# Tuning a nanobody against RbfA

The surface this nanobody covers on RbfA, a 30S ribosome-binding factor from Actinomycetota, has two parts: a helix near the N-terminus, rich in arginine and glutamate, and the end of a later helix with its adjoining loop. All structures and outcomes here are computed predictions, and none comes from an experiment.

Target sequence: MASSRMRRVDEAIREVAADTITKQIKDPRVGFVTVTDVQTTPDLSSARVHVSIFAAPSGPDECLEALNSAHGVVQRELARQLRMKRTPTVEFVIDTTPATAARLEEILEQVDLLDEADPE

Starting nanobody: QVQLVESGGGSVQAGGSLRLSCAASGNTDRIYAMGWFRQAPGKEREGVAALDLLSDSTYYADSVKGRFTVSLDNAKNTVYLQMNSLKPEDTALYYCAASNMIIKDGFLSPSKYNYWGQGTQVTVSA

Folding the sequences together gives this model.
Amino acid sequence: MASSRMRRVDEAIREVAADTITKQIKDPRVGFVTVTDVQTTPDLSSARVHVSIFAAPSGPDECLEALNSAHGVVQRELARQLRMKRTPTVEFVIDTTPATAARLEEILEQVDLLDEADPE
Amino acid sequence: QVQLVESGGGSVQAGGSLRLSCAASGNTDRIYAMGWFRQAPGKEREGVAALDLLSDSTYYADSVKGRFTVSLDNAKNTVYLQMNSLKPEDTALYYCAASNMIIKDGFLSPSKYNYWGQGTQVTVSA
Repeated sequence: MASSRMRRVDEAIREVAADTITKQIKDPRVGFVTVTDVQTTPDLSSARVHVSIFAAPSGPDECLEALNSAHGVVQRELARQLRMKRTPTVEFVIDTTPATAARLEEILEQVDLLDEADPE
Repeated sequence: QVQLVESGGGSVQAGGSLRLSCAASGNTDRIYAMGWFRQAPGKEREGVAALDLLSDSTYYADSVKGRFTVSLDNAKNTVYLQMNSLKPEDTALYYCAASNMIIKDGFLSPSKYNYWGQGTQVTVSA
């Protein structure tokens, strides 16, 4: 459940992570990365950082691997800048929201074709 | 855009109490600190109390420690300043302030705050 405080924590982590990726992660596999969402546990033990990856030279999976191998850099900056009671462990995941929506739409179309038509 | 509206000011005799309120509205998800500042006639604006909205840490000027308490009601996006054992030297215009900057040090420094209310007068008579 996202409280007002947790929304602020998520936004602060988003800002620090985005800046750190841009300024401090120099791995050549990293393309254009946008942090789209952060979900931090209320006890501050972990933060899942969702990213959209564009124009990655070796593809989005290699970019994601590079980001996750550098999670310590991001965690150090979080500790340095935010002064929270705990520094969460950071995991980067690819934002699948647009892909998930498209996949659900395809599934619904398949059901309509096989079982019944739903005129819209 | 963030708007801050203070209330709760007034006149009270020394030893009395007042509770100031500051309601924040607008895009408040990027507000990482809120604080109370005061300015007496002929003096510079000074920090009174502040709340780090990321860590829940509180900060107080030495002159108000033990007498004033800052707190937050997340549901209402409202910060409060409970002022007890008021003294005539507490007489001032009190400002609510908010920061969209991540503050590391100097939570009572006015330069760290970029949104300000119009202020509410507190007058403490002897």

Residues are numbered sequentially along each chain, not by an antibody scheme. At the start, the binder's CDR1 meets target R7, R8, E11, A12 and E15, CDR2 meets target R5, R8, V9 and A12, and CDR3 reaches target Q81 to R83. Every swap is in the binder, and each variant is built from and compared with the parent, the best design so far.

## 1. L54I + S55N + K104Q

This variant is predicted to bind more tightly than the starting design. In CDR2, L54 lies against target R8, V9 and A12, whereas I54 packs against target L82 and M84 and makes a backbone hydrogen bond to target R5. S55 only grazes the target, but N55 hydrogen-bonds to the backbone of target L82 and R83.

In CDR3, K104 holds a positive charge near target R80, and neutral Q104 replaces that likely repulsion with a hydrogen bond. Any of these changes could contribute, and all three are carried into the new parent.

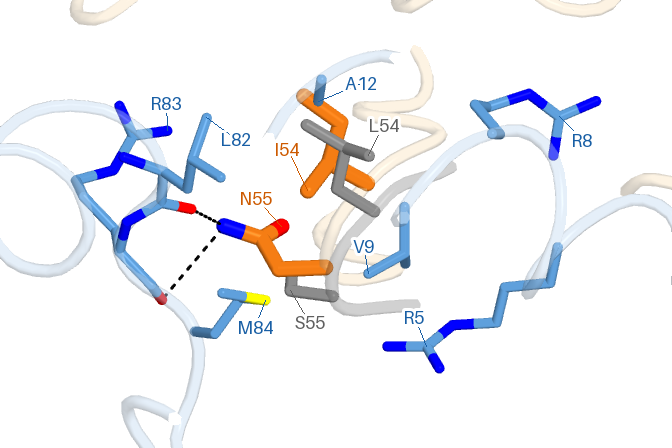
L54I and S55N beside target R5, R8, L82, R83 and M84, with old side chains gray, new ones orange and target residues blue. These views use one predicted model apiece and draw its polar contacts as dashes; the text goes by what most predictions agree on, which may be fewer bonds.

## 2. T28W + I54D

These swaps are predicted to be severely damaging, and no reliable pose emerges. In the parent, CDR1's T28 just brushes target R8, while I54 rests on target L82 and M84. Aspartate would put a charge against those nonpolar side chains, a plausible cost, though the bulky tryptophan may also interfere. The parent stays.

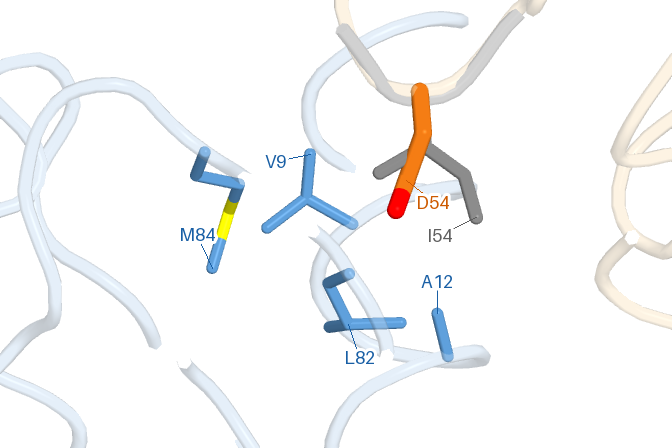
I54D laid onto the parent's pose, with target V9, A12, L82 and M84.

## 3. D29E + N55D

The pair is predicted to bind far more weakly, with no dependable placement on the target. The parent's D29, in CDR1, forms a salt bridge with target R7, and glutamate keeps the charge but changes the reach. Aspartate at 55 lacks the amide with which N55 can donate hydrogen bonds to the target backbone. Either change might be responsible, and neither is kept.

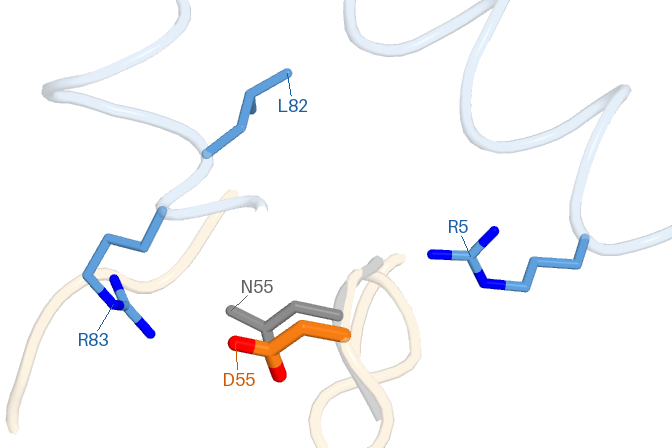
N55D laid onto the parent's pose, near target R5, L82 and R83.

## 4. I54L + N55T + Q104K

This combination is predicted to bind more weakly. L54 returns to target R8, V9 and A12, giving up the packing on target L82 and M84. T55 loses the hydrogen bonds of N55, and K104 again puts like charge near target R80. Largely undoing the first variant supports those swaps as a group without showing which matters most. The parent is retained.

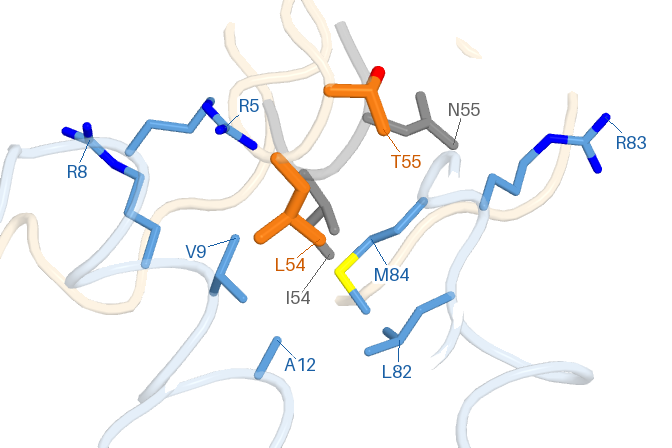
I54L and N55T among target R8, V9, A12, L82, R83 and M84.

## 5. Y32H + I102R

The swaps are predicted to be tolerated, leaving binding about the same. In CDR1, H32 does what Y32 does, packing on target A12 and hydrogen-bonding to target E15. In CDR3, R102 gives up the contact of I102 with target L82, but forms a salt bridge with target E15, packs on target V16 and hydrogen-bonds to target Q81. The polar gains may simply offset lost packing, and the parent is unchanged.

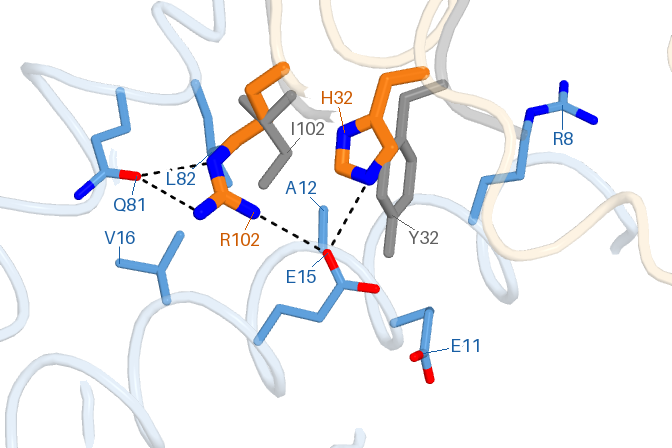
I102R and Y32H with target A12, E15, V16, Q81 and L82.

## 6. D29I + R30H + I54Y

This variant is predicted to bind much more weakly, and its pose is uncertain. Isoleucine cannot keep the salt bridge from D29 to target R7, and the shorter, mostly neutral histidine is unlikely to keep the one from CDR1's R30 to target E15. Tyrosine may also be too large for the space I54 fills beside target L82 and M84. All three are dropped.

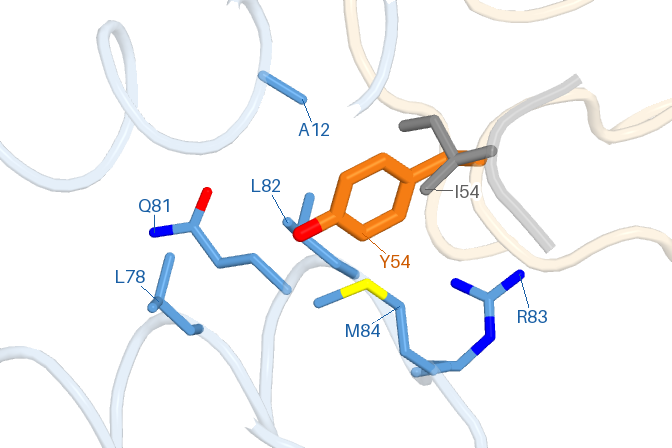
I54Y laid onto the parent's pose, with target A12, L82 and M84.

## 7. L53R + D56K + I102P

Together these are predicted to be highly damaging, and no trustworthy complex results. In the parent's CDR2, L53 packs on target R8 and D56 pairs with target R5, so the swaps would bring positive charges up to arginines. Proline could also reshape CDR3 where I102 meets target Q81 and L82. The parent stands.

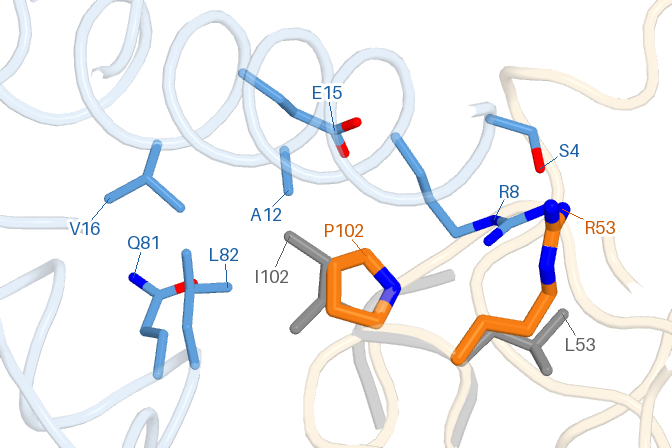
I102P and L53R laid onto the parent's pose, near target R8, Q81 and L82.

## 8. Y32W + N55S

The pair is predicted to bind more tightly. Y32 packs on target A12 and hydrogen-bonds to target E15, while the broader W32 spreads over target E11, A12 and E15 and hydrogen-bonds to the backbone of target R8. An indole suits a helix face, offering both a flat surface and a hydrogen-bond donor.

S55 trades the hydrogen bonds of N55 for packing on target R83, so those bonds appear dispensable here. Elsewhere, binder I102 gains contact with target A12 and E15, and framework N77 hydrogen-bonds to target R8. Tryptophan is a plausible source of the gain, though it is not tested alone. This variant becomes the parent.

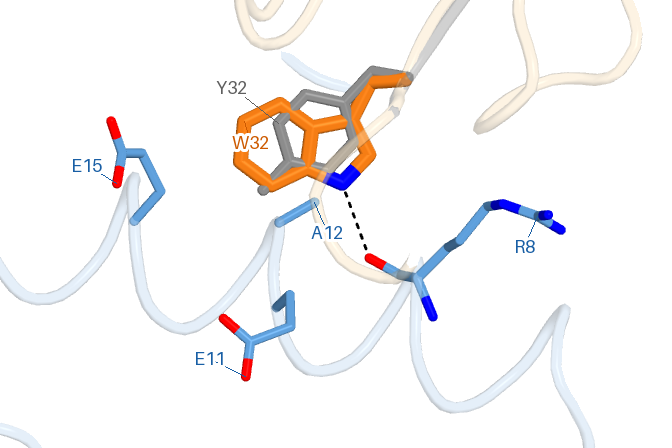
Y32W against target R8, E11, A12 and E15.

## 9. T28E + I102M

This variant is predicted to bind far more weakly. E28 adds a backbone hydrogen bond to target R8, which T28 hardly reaches. M102 keeps the packing of I102 on target A12, E15 and L82 and extends to target V16. The contacts do not explain the loss, a reminder that touching more of the target need not help. The parent stays.

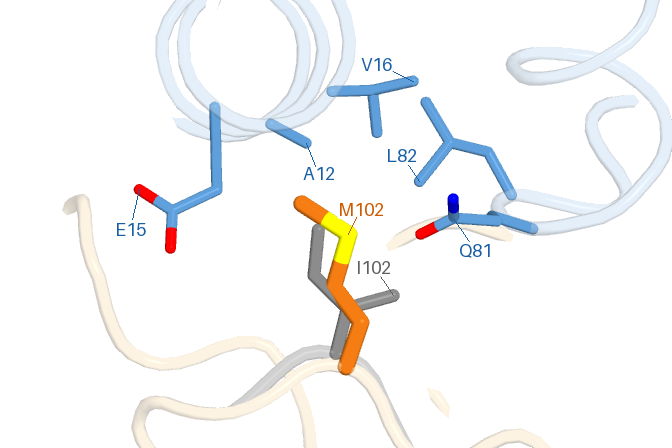
I102M with target A12, E15, V16, Q81 and L82.

## 10. T28D + W32F + Y59E

These swaps are predicted to be very damaging, and the binder adopts a different pose. D28 gains a salt bridge with target R8, but F32 sits on target R8 and V9, away from the patch W32 covers at target E11, A12 and E15. In CDR2, Y59 skims target R83, whereas E59 finds no stable contact. Losing the indole's breadth and hydrogen bond may help unseat the binder. None of the swaps is kept.

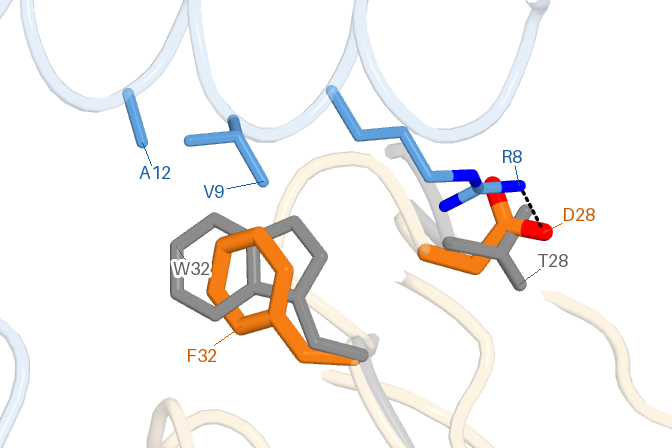
W32F and T28D with target R8, V9 and A12, the parent laid onto the variant's pose.

## 11. D29G + I31L + I54T

The trio is predicted to bind much more weakly, without a convincing pose. Glycine removes the side chain that pairs D29 with target R7. Threonine keeps the branched shape of I54 but offers less nonpolar surface to target A12, L82 and M84. CDR1's I31 scarcely meets target R8, making that swap a less obvious suspect. The parent remains.

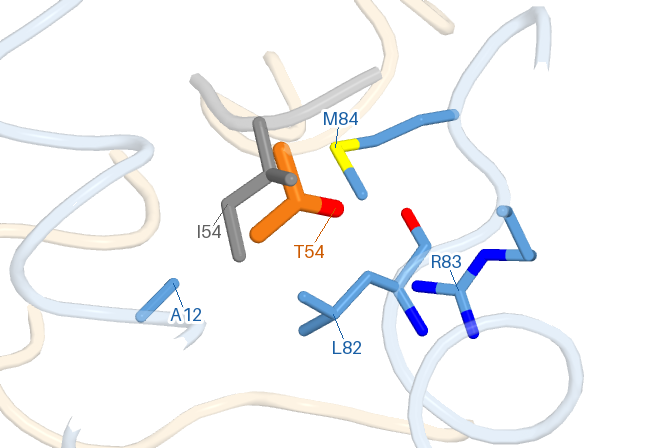
I54T laid onto the parent's pose, beside target A12, L82 and M84.

## 12. W32R + I54L + Q104Y

This set is predicted to be severely damaging, and its binding geometry is unresolved. Arginine might pair with target E11 or E15, but would lack the broad ring that W32 lays on the helix. Leucine changes the shape facing target L82 and M84, and tyrosine removes the amide of Q104, which hydrogen-bonds to target Q81 and R83. The effects cannot be separated, and the parent is kept.

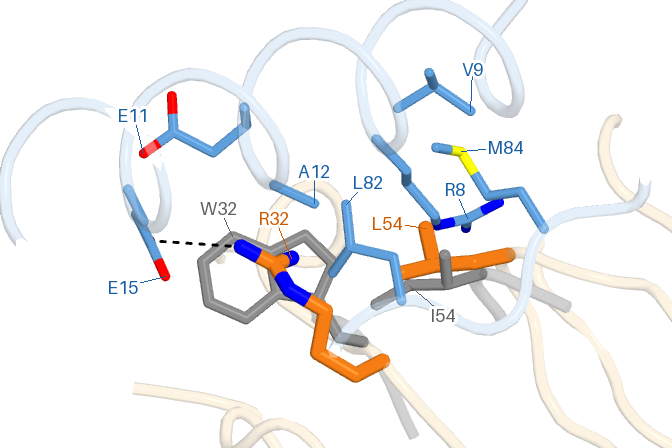
I54L and W32R with target R8, E11, A12, E15, L82 and M84.

## 13. R30G + L53I + S55T

The variant is predicted to bind far more weakly, with no credible pose. Glycine forfeits the salt bridges from R30 to target E11 and E15, the most evident chemical loss. The other swaps add branching next to the backbone where L53 meets target R8 and S55 meets target R83, which could also disturb the fit. All are discarded.

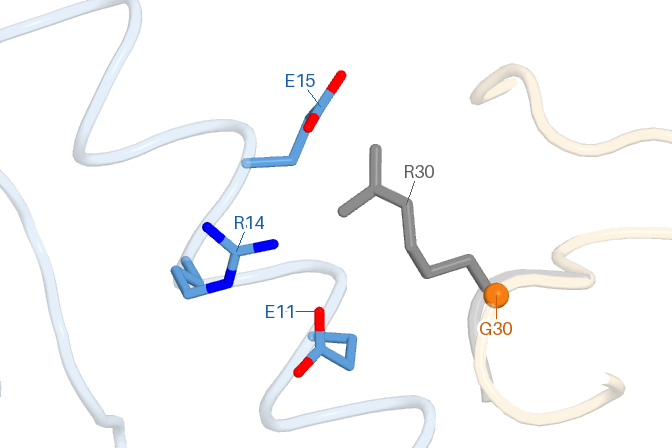
R30G laid onto the parent's pose, facing target E11, R14 and E15.

## 14. L53F + S55G

These two swaps are predicted to be strongly damaging. F53 packs on target R8 as L53 does, but G55 only grazes the loop where S55 rests on target R83. Binder R30 also loses its packing on target E11, and binder Q104 its hydrogen bond to the backbone of target Q81. A bulkier or more flexible CDR2 may be loosening contacts in the other loops. The parent holds.

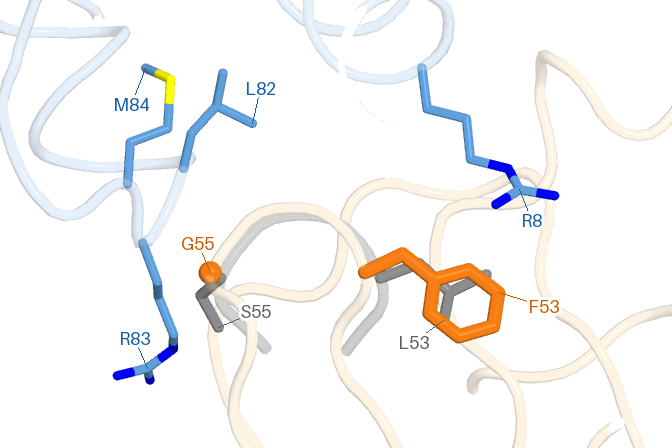
L53F and S55G near target R8, L82, R83 and M84.

## 15. R30N + Y59H + F107D

This combination is predicted to bind much more weakly, and its placement is unreliable. Short, neutral asparagine cannot reproduce the salt bridges from R30 to target E11 and E15. Y59 and CDR3's F107 lie only lightly against target R83, so R30N is the readiest explanation, though either aromatic could support loop shape. The parent is retained.

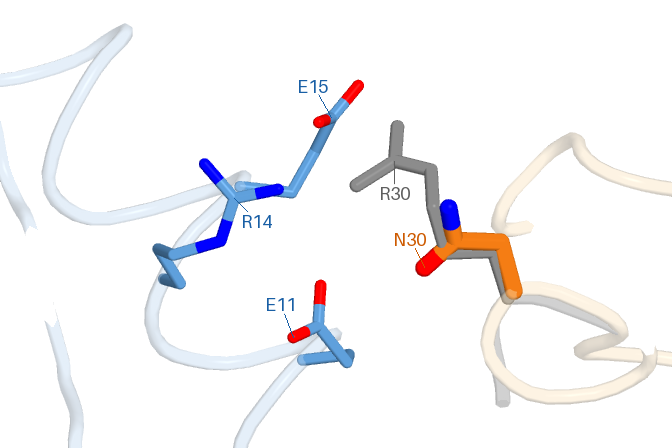
R30N laid onto the parent's pose, with target E11, R14 and E15.

## 16. I31L + I103L + F107Y

The variant is predicted to bind more tightly. Like I31, L31 makes only a glancing contact with target R8, and in CDR3, L103 preserves the backbone hydrogen bond from I103 to target R83. Y107 adds a hydroxyl to the ring and hydrogen-bonds to target R83, which F107 only brushes.

Binder I54 also gains packing on target R8 and V9, and framework N74 on target R5. The new hydrogen bond is an appealing explanation, but the leucines may help seat the loops. All three swaps are kept.

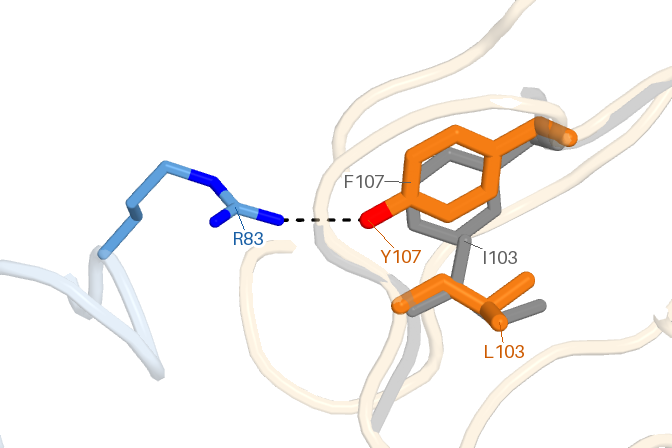
I103L and F107Y beside target R83.

## The final design

Variant 16 is the best overall, with a confidently modelled interface, and is predicted to bind far more tightly than the start. It carries I31L + Y32W + L54I + I103L + K104Q + F107Y, with position 55 back at serine.

Final nanobody: QVQLVESGGGSVQAGGSLRLSCAASGNTDRLWAMGWFRQAPGKEREGVAALDLISDSTYYADSVKGRFTVSLDNAKNTVYLQMNSLKPEDTALYYCAASNMILQDGYLSPSKYNYWGQGTQVTVSA

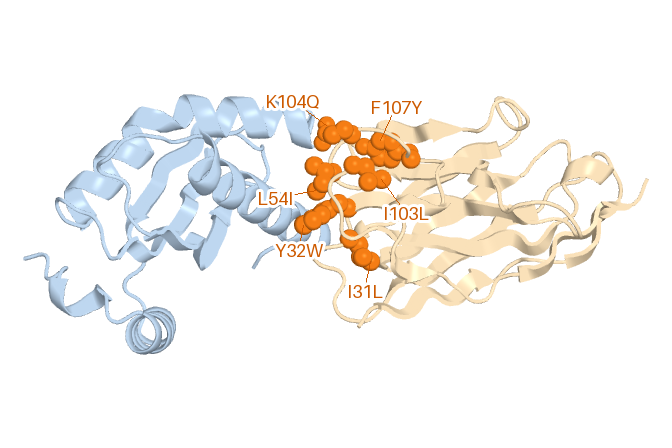
The whole final complex, with the target pale blue, the binder pale orange and side chains that differ from the start as orange spheres.

## What RbfA wants from a binder

The predictions favor a nonpolar core ringed by matched charges, although every variant combines swaps, so single-position preferences are inferences. At the core, binder I54 spans target R8, V9, A12, L82 and M84. Beside it, W32 covers target E11, A12 and E15, L53 packs on target R8, and I102 touches both helices. Arginine at 102 is tolerated alongside H32.

Around the edge, the favored designs keep binder D29 against target R7, D56 against target R5, and R30 against target E11 and E15. Target R83 is a hub, with a salt bridge from binder D52, packing from the small S55, and hydrogen bonds from Q104, Y107 and the L103 backbone. Framework N74 and N77 add hydrogen bonds to target R8.

The predictions argue against positive charge facing target R5, R8 or R80, polar or bulky residues at binder position 54, and loss of the CDR1 salt bridges. Every variant that replaces binder T28 or L53 also fares much worse, even where it gains contacts, so both are best left as they are.